# A nanobody against the bacterial UPF0311 protein D2V17_06745

The nanobody covered a surface of D2V17_06745 made of several strands and their adjoining loops. Hydrophobic side chains lay there among arginines and acidic residues, next to a loop rich in proline and glycine. All structures and outcomes described here were computed, and none was measured in an experiment.

Target sequence: MVFAGKRLLLAALAAGASAAPAVAQDAPEPGLELLYRSVVTLGPAIEVGETGRGMRRIIPITGGTFEGPAIRGEILPMGWDWQLDRADGCTEIIADYFLRTDDGVVINVVNSGALCRPGEDGTPPPVRTSPVFEAPLGKYAWLSKGGYIGTLGFDPAAAEPAVVITVYRAN

Starting nanobody: EVQLVESGGGLVQAGGSLRLSCAASGSISSVFDTGWYRQAPGKQRVVVASITSGGITDYSNSVKGRFTISRDNAKNTVYLQMNSLKPEDTAVYYCWLFLRNGKQYWGQGTQVTVSS

Computed backbone of the complex, before any changes:
Amino acid sequence: MVFAGKRLLLAALAAGASAAPAVAQDAPEPGLELLYRSVVTLGPAIEVGETGRGMRRIIPITGGTFEGPAIRGEILPMGWDWQLDRADGCTEIIADYFLRTDDGVVINVVNSGALCRPGEDGTPPPVRTSPVFEAPLGKYAWLSKGGYIGTLGFDPAAAEPAVVITVYRAN
Amino acid sequence: EVQLVESGGGLVQAGGSLRLSCAASGSISSVFDTGWYRQAPGKQRVVVASITSGGITDYSNSVKGRFTISRDNAKNTVYLQMNSLKPEDTAVYYCWLFLRNGKQYWGQGTQVTVSS
């Protein structure tokens, strides 16, 4: 005598394969190592005046030198700093110029940053820049593959208008 | 090299007014920001007022509404009009230039004394 079997409905708990929760891993903390110190000589400002973006000014780059453990040479007397005075009290800096190494290799640098007014305590803000290099293939091509930070200073003994730009490589 | 010459300091009674002047001498290729700092006896030097080359001003809270900074670009001179002076304004006032290359210049200071 046949009695029909009752289907047992087991609610399958989806035993979640517990994938370990995806935890984002923090990027390594970078260090900085000296790439070079430079003295960049400047020409007189060329005032463009108020534009749709703000007060525009061009500072010619007239020469200089750079020296570091792996690279050294001169700054070519060509290029300029595109300065823009913004409404927030900062001057935007974009310097586009050329290095020539002591063995004759020409490298483009575009160095950008901002010079901002001090806060209430009167401490001058540190200037930190983001230089980008374009080097030809070969001996100095490693320059185009790195991340860099620059600082801005001056040489108090300089007789002519100049800035001191020190560049560090992130590692 | 830039030299700064302050003038206009002195002794004044509370409620009075003074006008400070700072004339820059020598060749400057650019000036980003300029203004006045002050240092009271036994205190740190602090900002009073500043004005950018584009005319953007800033004032410490203690002087807002009483002091006015202005700039005469033709004369390369910055002014501080100080009204409603209080004994707490007594200090040495320093003119300050901040160039776009990051270089700073300071004046020698001028004494302002506000008697009660």

Residues are numbered sequentially along each chain, not by an antibody scheme. Mutations always refer to the binder. Each design was built on and compared with the template, meaning the best design up to that point.

## CDR1 and the patch around target L42

S29W/F98I gave a predicted gain. In CDR1, S29 had made no lasting contact, whereas the tryptophan lay against target L42, I59 and P161 and hydrogen-bonded to the backbone of G43. In CDR3, F98 had rested on target L115, P118 and P124, and isoleucine retained only P124. Covering the hydrophobic patch was a plausible source of the gain, although the two mutations were not separated. This design became the template.

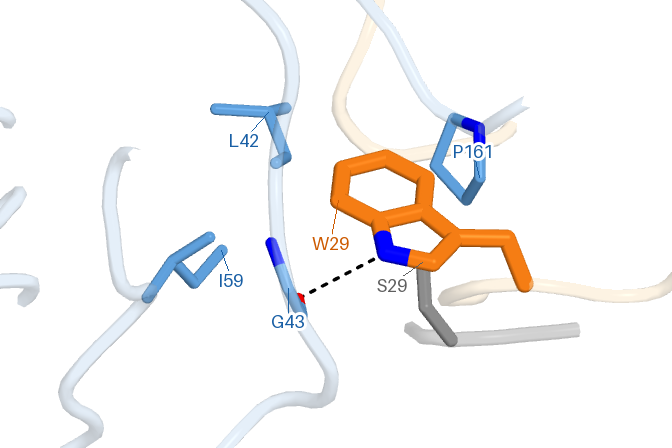
S29W beside target L42, G43, I59 and P161, with the old side chain in gray, the new one in orange and target residues in blue. The close-ups each come from a single predicted structure, whose polar contacts are dashed; a bond that most other predictions lack is treated as absent in the text.

With W29V, predicted affinity was lower. Valine held none of tryptophan's contacts with the target's L42 patch, and its side chain could not donate a hydrogen bond. Hydrophobic character alone was apparently insufficient without the reach of a large ring. W29 stayed.

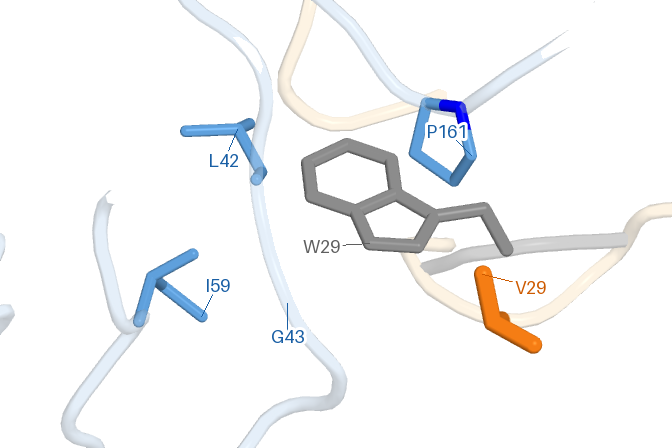
W29V with target L42, G43, I59 and P161.

## The target stretch from L115 to R117

F32V brought a large predicted loss. The CDR1 phenylalanine had lain across target L115, C116 and R117, but the valine design could not be docked reliably. A short, branched side chain may have fitted this spot poorly, though there were no new contacts to confirm it.

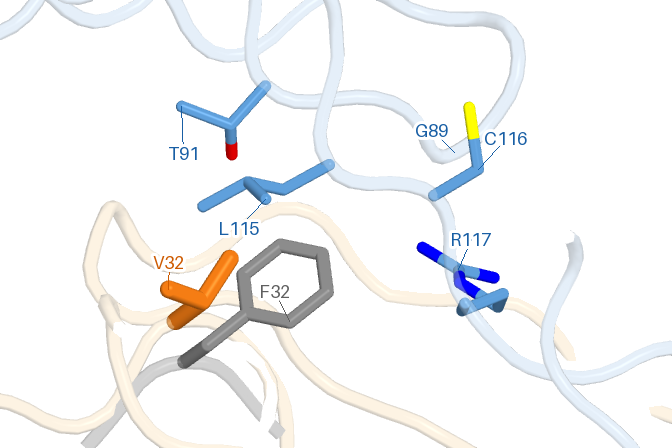
F32V with target G89, T91, L115, C116 and R117.

D33Q also came out far behind in the prediction. The binder's D33 had sat against target R117 and formed a salt bridge with it, and the glutamine design yielded no trustworthy model of the complex. Removing the negative charge opposite that arginine was the likely cause, so D33 was retained.

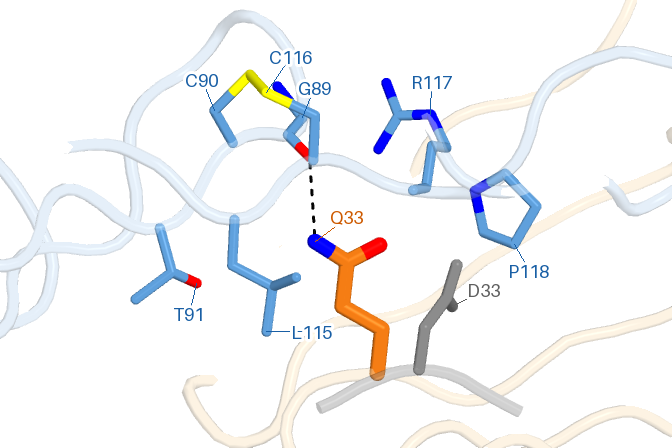
D33Q with nearby target residues, including L115, C116, R117 and P118.

For T52D/G102D, predicted affinity was much lower, and the binding position was again unresolved. In the template, T52 of CDR2 had leaned on target R117, while G102 of CDR3 had only grazed target L152. An aspartate beside that leucine could have been costly to shield from water, but either mutation might have been responsible.

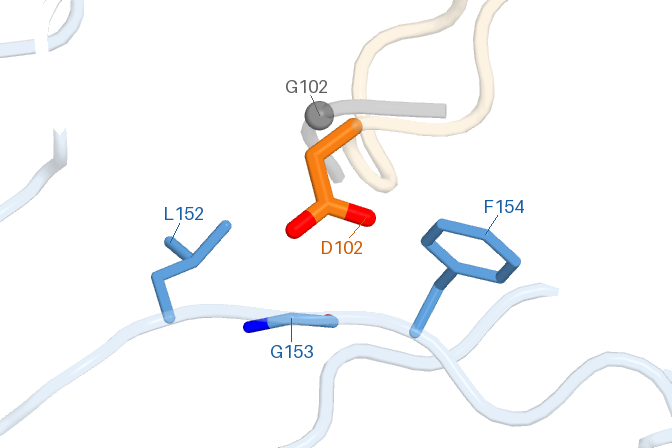
G102D near target L152, G153 and F154, with the variant superimposed on the earlier design's pose.

F32G produced a large predicted gain. Glycine gave up the ring's contacts with target L115, C116 and R117, and binder S50, T52 and I56 each lost an interaction with R117. Meanwhile, framework Y37 gained hydrogen bonds to the backbone of target P118 and G119 and came to rest against D121.

Removing the side chain may have let the nanobody settle differently against that loop, in a way that valine did not permit. The phenylalanine was evidently dispensable here, and the G32 design became the template.

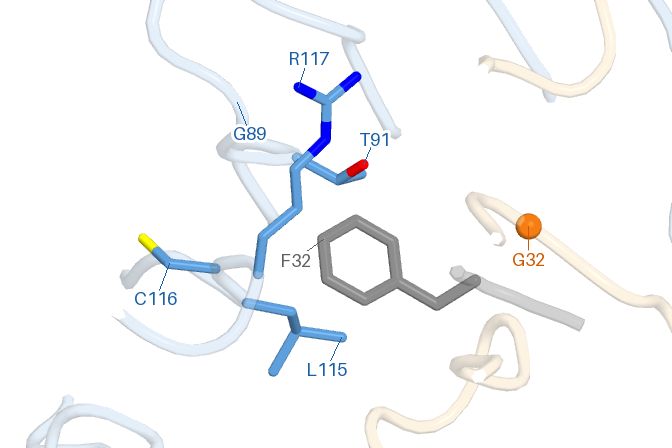
F32G with target G89, T91, L115, C116 and R117.

D58I resulted in a predicted loss. Both aspartate and isoleucine at this CDR2 position only brushed target R117, so the direct contacts explained little. Farther away, binder R100 exchanged its salt bridge with target D85 for one with target E47, which hinted at a less favorable arrangement. The template kept D58.

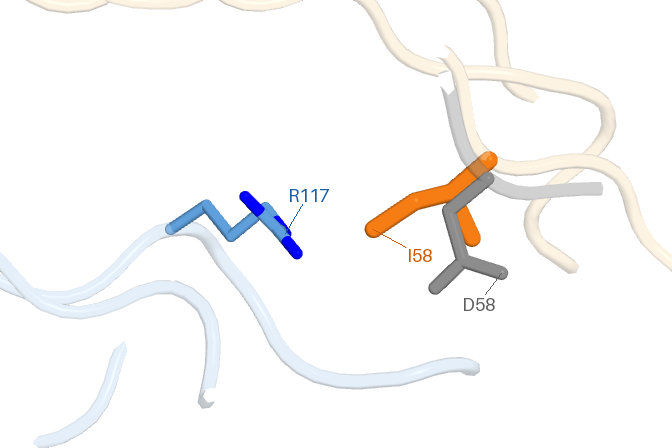
D58I beside target R117.

## Contacts across the CDR loops

W29S/R100H/G102Y/Q104V fell far behind in the prediction, with no dependable binding position. The mutations removed the tryptophan from the target's L42 patch and the arginine that paired with target D85. They also replaced Q104, which had hydrogen-bonded to the target's C116 backbone and rested on P118, and put a bulky ring where G102 had skimmed target L115, L152 and F154. No one change could be singled out, and none was kept.

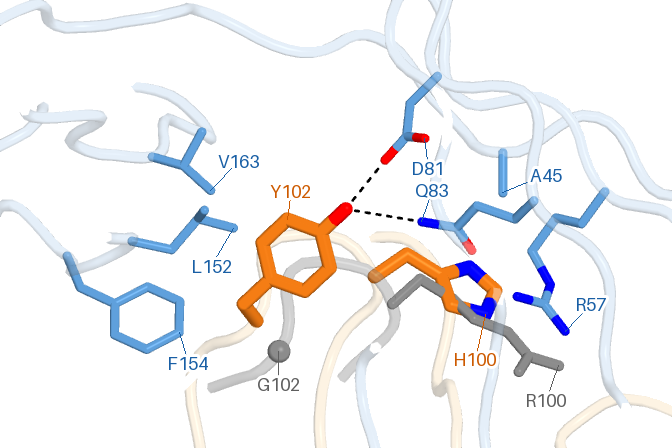
R100H and G102Y with nearby target residues, including R57, Q83, L152 and F154.

G32F/I56R/D58I/W96M came out ahead in the prediction. The restored F32 again covered target L115, C116 and R117. In CDR2, R56 hydrogen-bonded to the backbone of target R86 and A87, where I56 had made no stable contact, and I58 now lay against target R117. In CDR3, M96 only grazed target P118, whereas W96 had pressed on both R117 and P118.

Binder T52 regained its contact with R117, while Y37 lost its hydrogen bonds to the target loop. Phenylalanine at 32 and isoleucine at 58 had each been the less favored option in isolation, so their value probably depended on their neighbors. All four mutations entered the template, with no way to divide the credit.

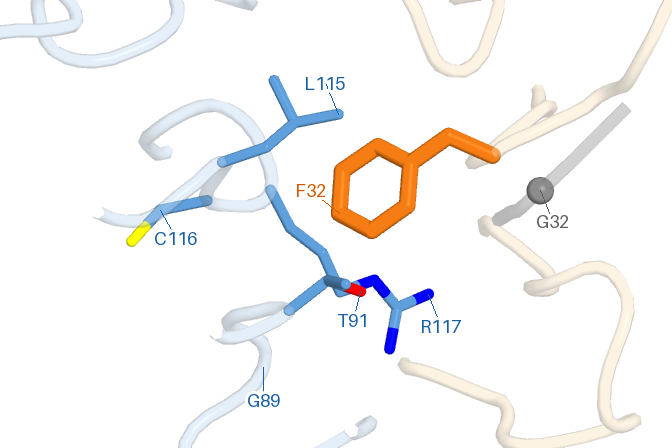
G32F with target G89, T91, L115, C116 and R117.

W29F/D33N/R56S/R100F led to a large predicted loss. F29 still reached target L42 and P161 but missed I59. N33 made no salt bridge with target R117, and S56 hydrogen-bonded to that arginine instead of the R86 and A87 backbone. F100 lay against target R57, Q83 and T91 but lacked the arginine's bonds to Q83 and D85. Losing charge pairing was a reasonable explanation, although the mutations were confounded.

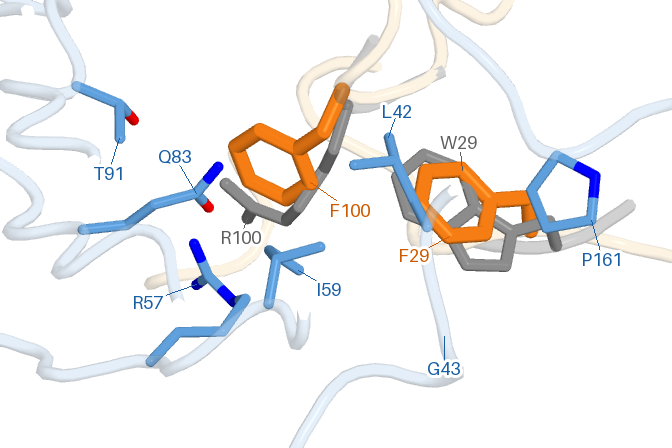
R100F and W29F with target L42, G43, R57, I59, Q83, T91 and P161.

Predicted affinity was far lower with F32N. Asparagine kept the contact with target L115 and hydrogen-bonded to target R57, as binder S53 now did too, but it no longer covered C116 or R117. The new polar bonds apparently did not make up for the ring's packing in this template, which kept F32.

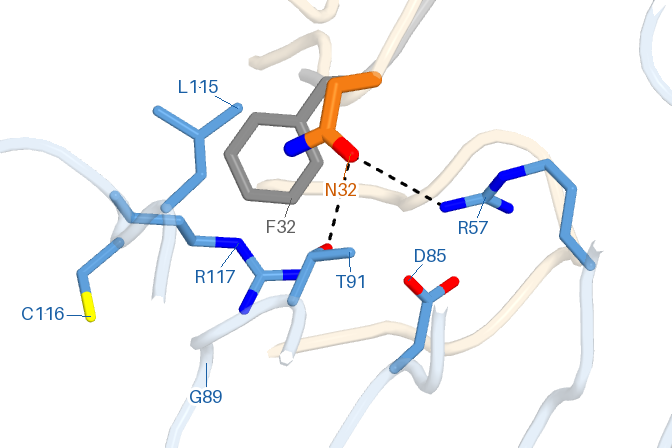
F32N with nearby target residues, including R57, L115, C116 and R117.

A large predicted loss followed F32W/D33E/T57P/L99I. W32 preserved the phenylalanine's contacts and added a hydrogen bond to target T91, and E33 maintained the salt bridge with target R117. Binder positions 57 and 99 lost only glancing contacts, and T52 moved off R117. These changes did not account for so large a drop, though longer side chains or the proline may have strained the loops.

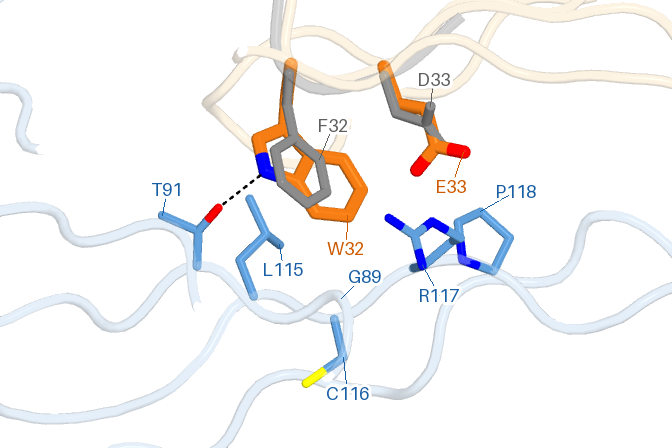
F32W and D33E with target G89, T91, L115, C116, R117 and P118.

## CDR3 and its neighboring contacts

G102S finished far behind the template in the prediction. Glycine had made only faint contact with target L115 and F154, while serine formed a hydrogen bond to the backbone of target P125. The contacts alone did not explain the loss. Glycine tolerates backbone angles that other residues resist, and CDR3 may have relied on that freedom, so G102 stayed.

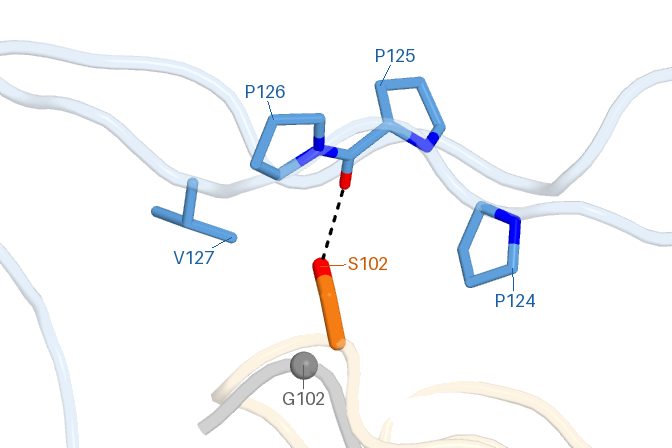
G102S near target P124, P125, P126 and V127, with the old binder superimposed on the new pose.

With F32S/D33E/L99N/G102S, the predicted loss was large and no reliable complex emerged. The design removed the ring from target L115–R117, lengthened the acid facing R117 and made position 99 polar beside target L115. It also contained G102S, which had been sufficient for a large loss by itself, so it said little about the other mutations.

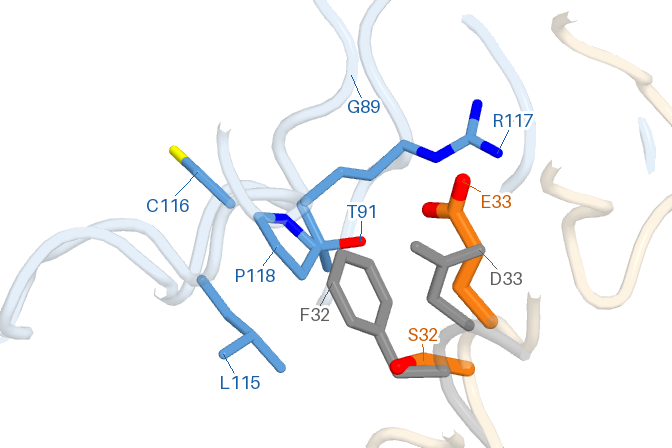
F32S and D33E near target L115, C116, R117 and P118, with the variant superimposed on the earlier design's pose.

F32W/R56Y/I58M/G102H had much lower predicted affinity. W32 added contact with target T91, and M58 stayed against R117. Y56 traded the arginine's hydrogen bonds for packing on target M55, D85 and R86 and a backbone hydrogen bond to R117. H102 reached target P124, V127 and L152.

Despite this broader contact, binder R100 lost its salt bridge with target D85. That loss, or the replacement of G102, may have outweighed the added packing, and the template was unchanged.

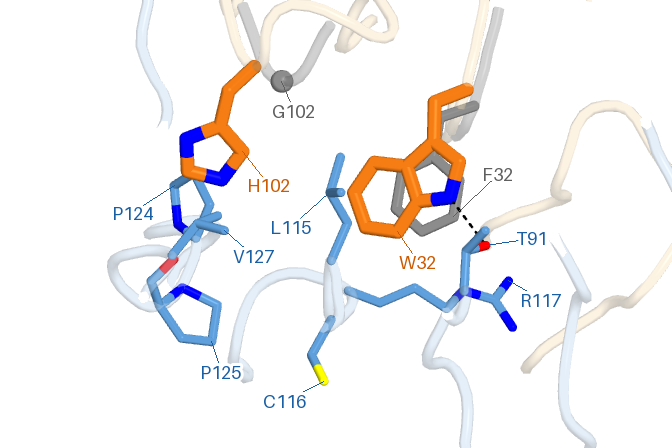
F32W and G102H with target T91, L115, C116, R117, P124, P125 and V127.

R100K gave a predicted loss. Lysine still lay against the like-charged target R57, but it lacked the hydrogen bond to Q83 and the salt bridge with D85. Arginine's longer reach and broad guanidinium group probably secured the partners that offset this repulsion, so R100 was kept.

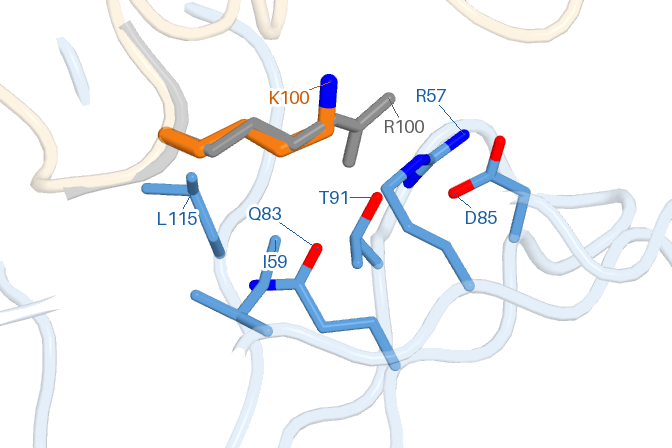
R100K with target R57, I59, Q83, D85, T91 and L115.

## The whole interface

The best design was the template established by G32F/I56R/D58I/W96M, which differed from the start by S29W/I56R/D58I/W96M/F98I. It came out far ahead of the starting nanobody in the prediction, and its interface was modelled with confidence.

Final nanobody: EVQLVESGGGLVQAGGSLRLSCAASGSIWSVFDTGWYRQAPGKQRVVVASITSGGRTIYSNSVKGRFTISRDNAKNTVYLQMNSLKPEDTAVYYCMLILRNGKQYWGQGTQVTVSS

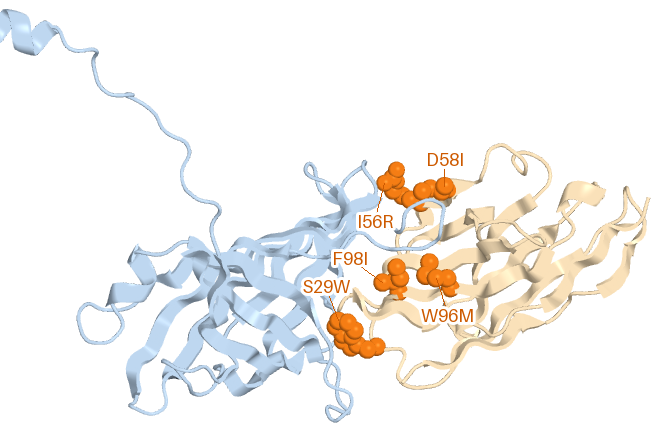
The final complex, with the target in pale blue, the binder in pale orange and side chains that differ from the start as orange spheres.

The predictions favored a binder that surrounded target R117, with an aspartate at 33 for the salt bridge, S50 for hydrogen bonding, and T52 and I58 packed alongside. They also favored tryptophan at 29 over the target's L42, I59 and P161 patch, and arginine at 100 reaching target Q83 and D85. Binder Y37, V47, I98, Q104 and W106 lined the target loop from P118 to P124.

Position 32 depended on context. Glycine did well in one template, while phenylalanine served in the best design, together with R56, I58 and M96. The predictions argued against valine or asparagine at 32, a neutral residue at 33, a small side chain at 29 and lysine at 100. They favored leaving glycine at 102, since every design that replaced it fell far behind, even when the new side chain made more contact with the target.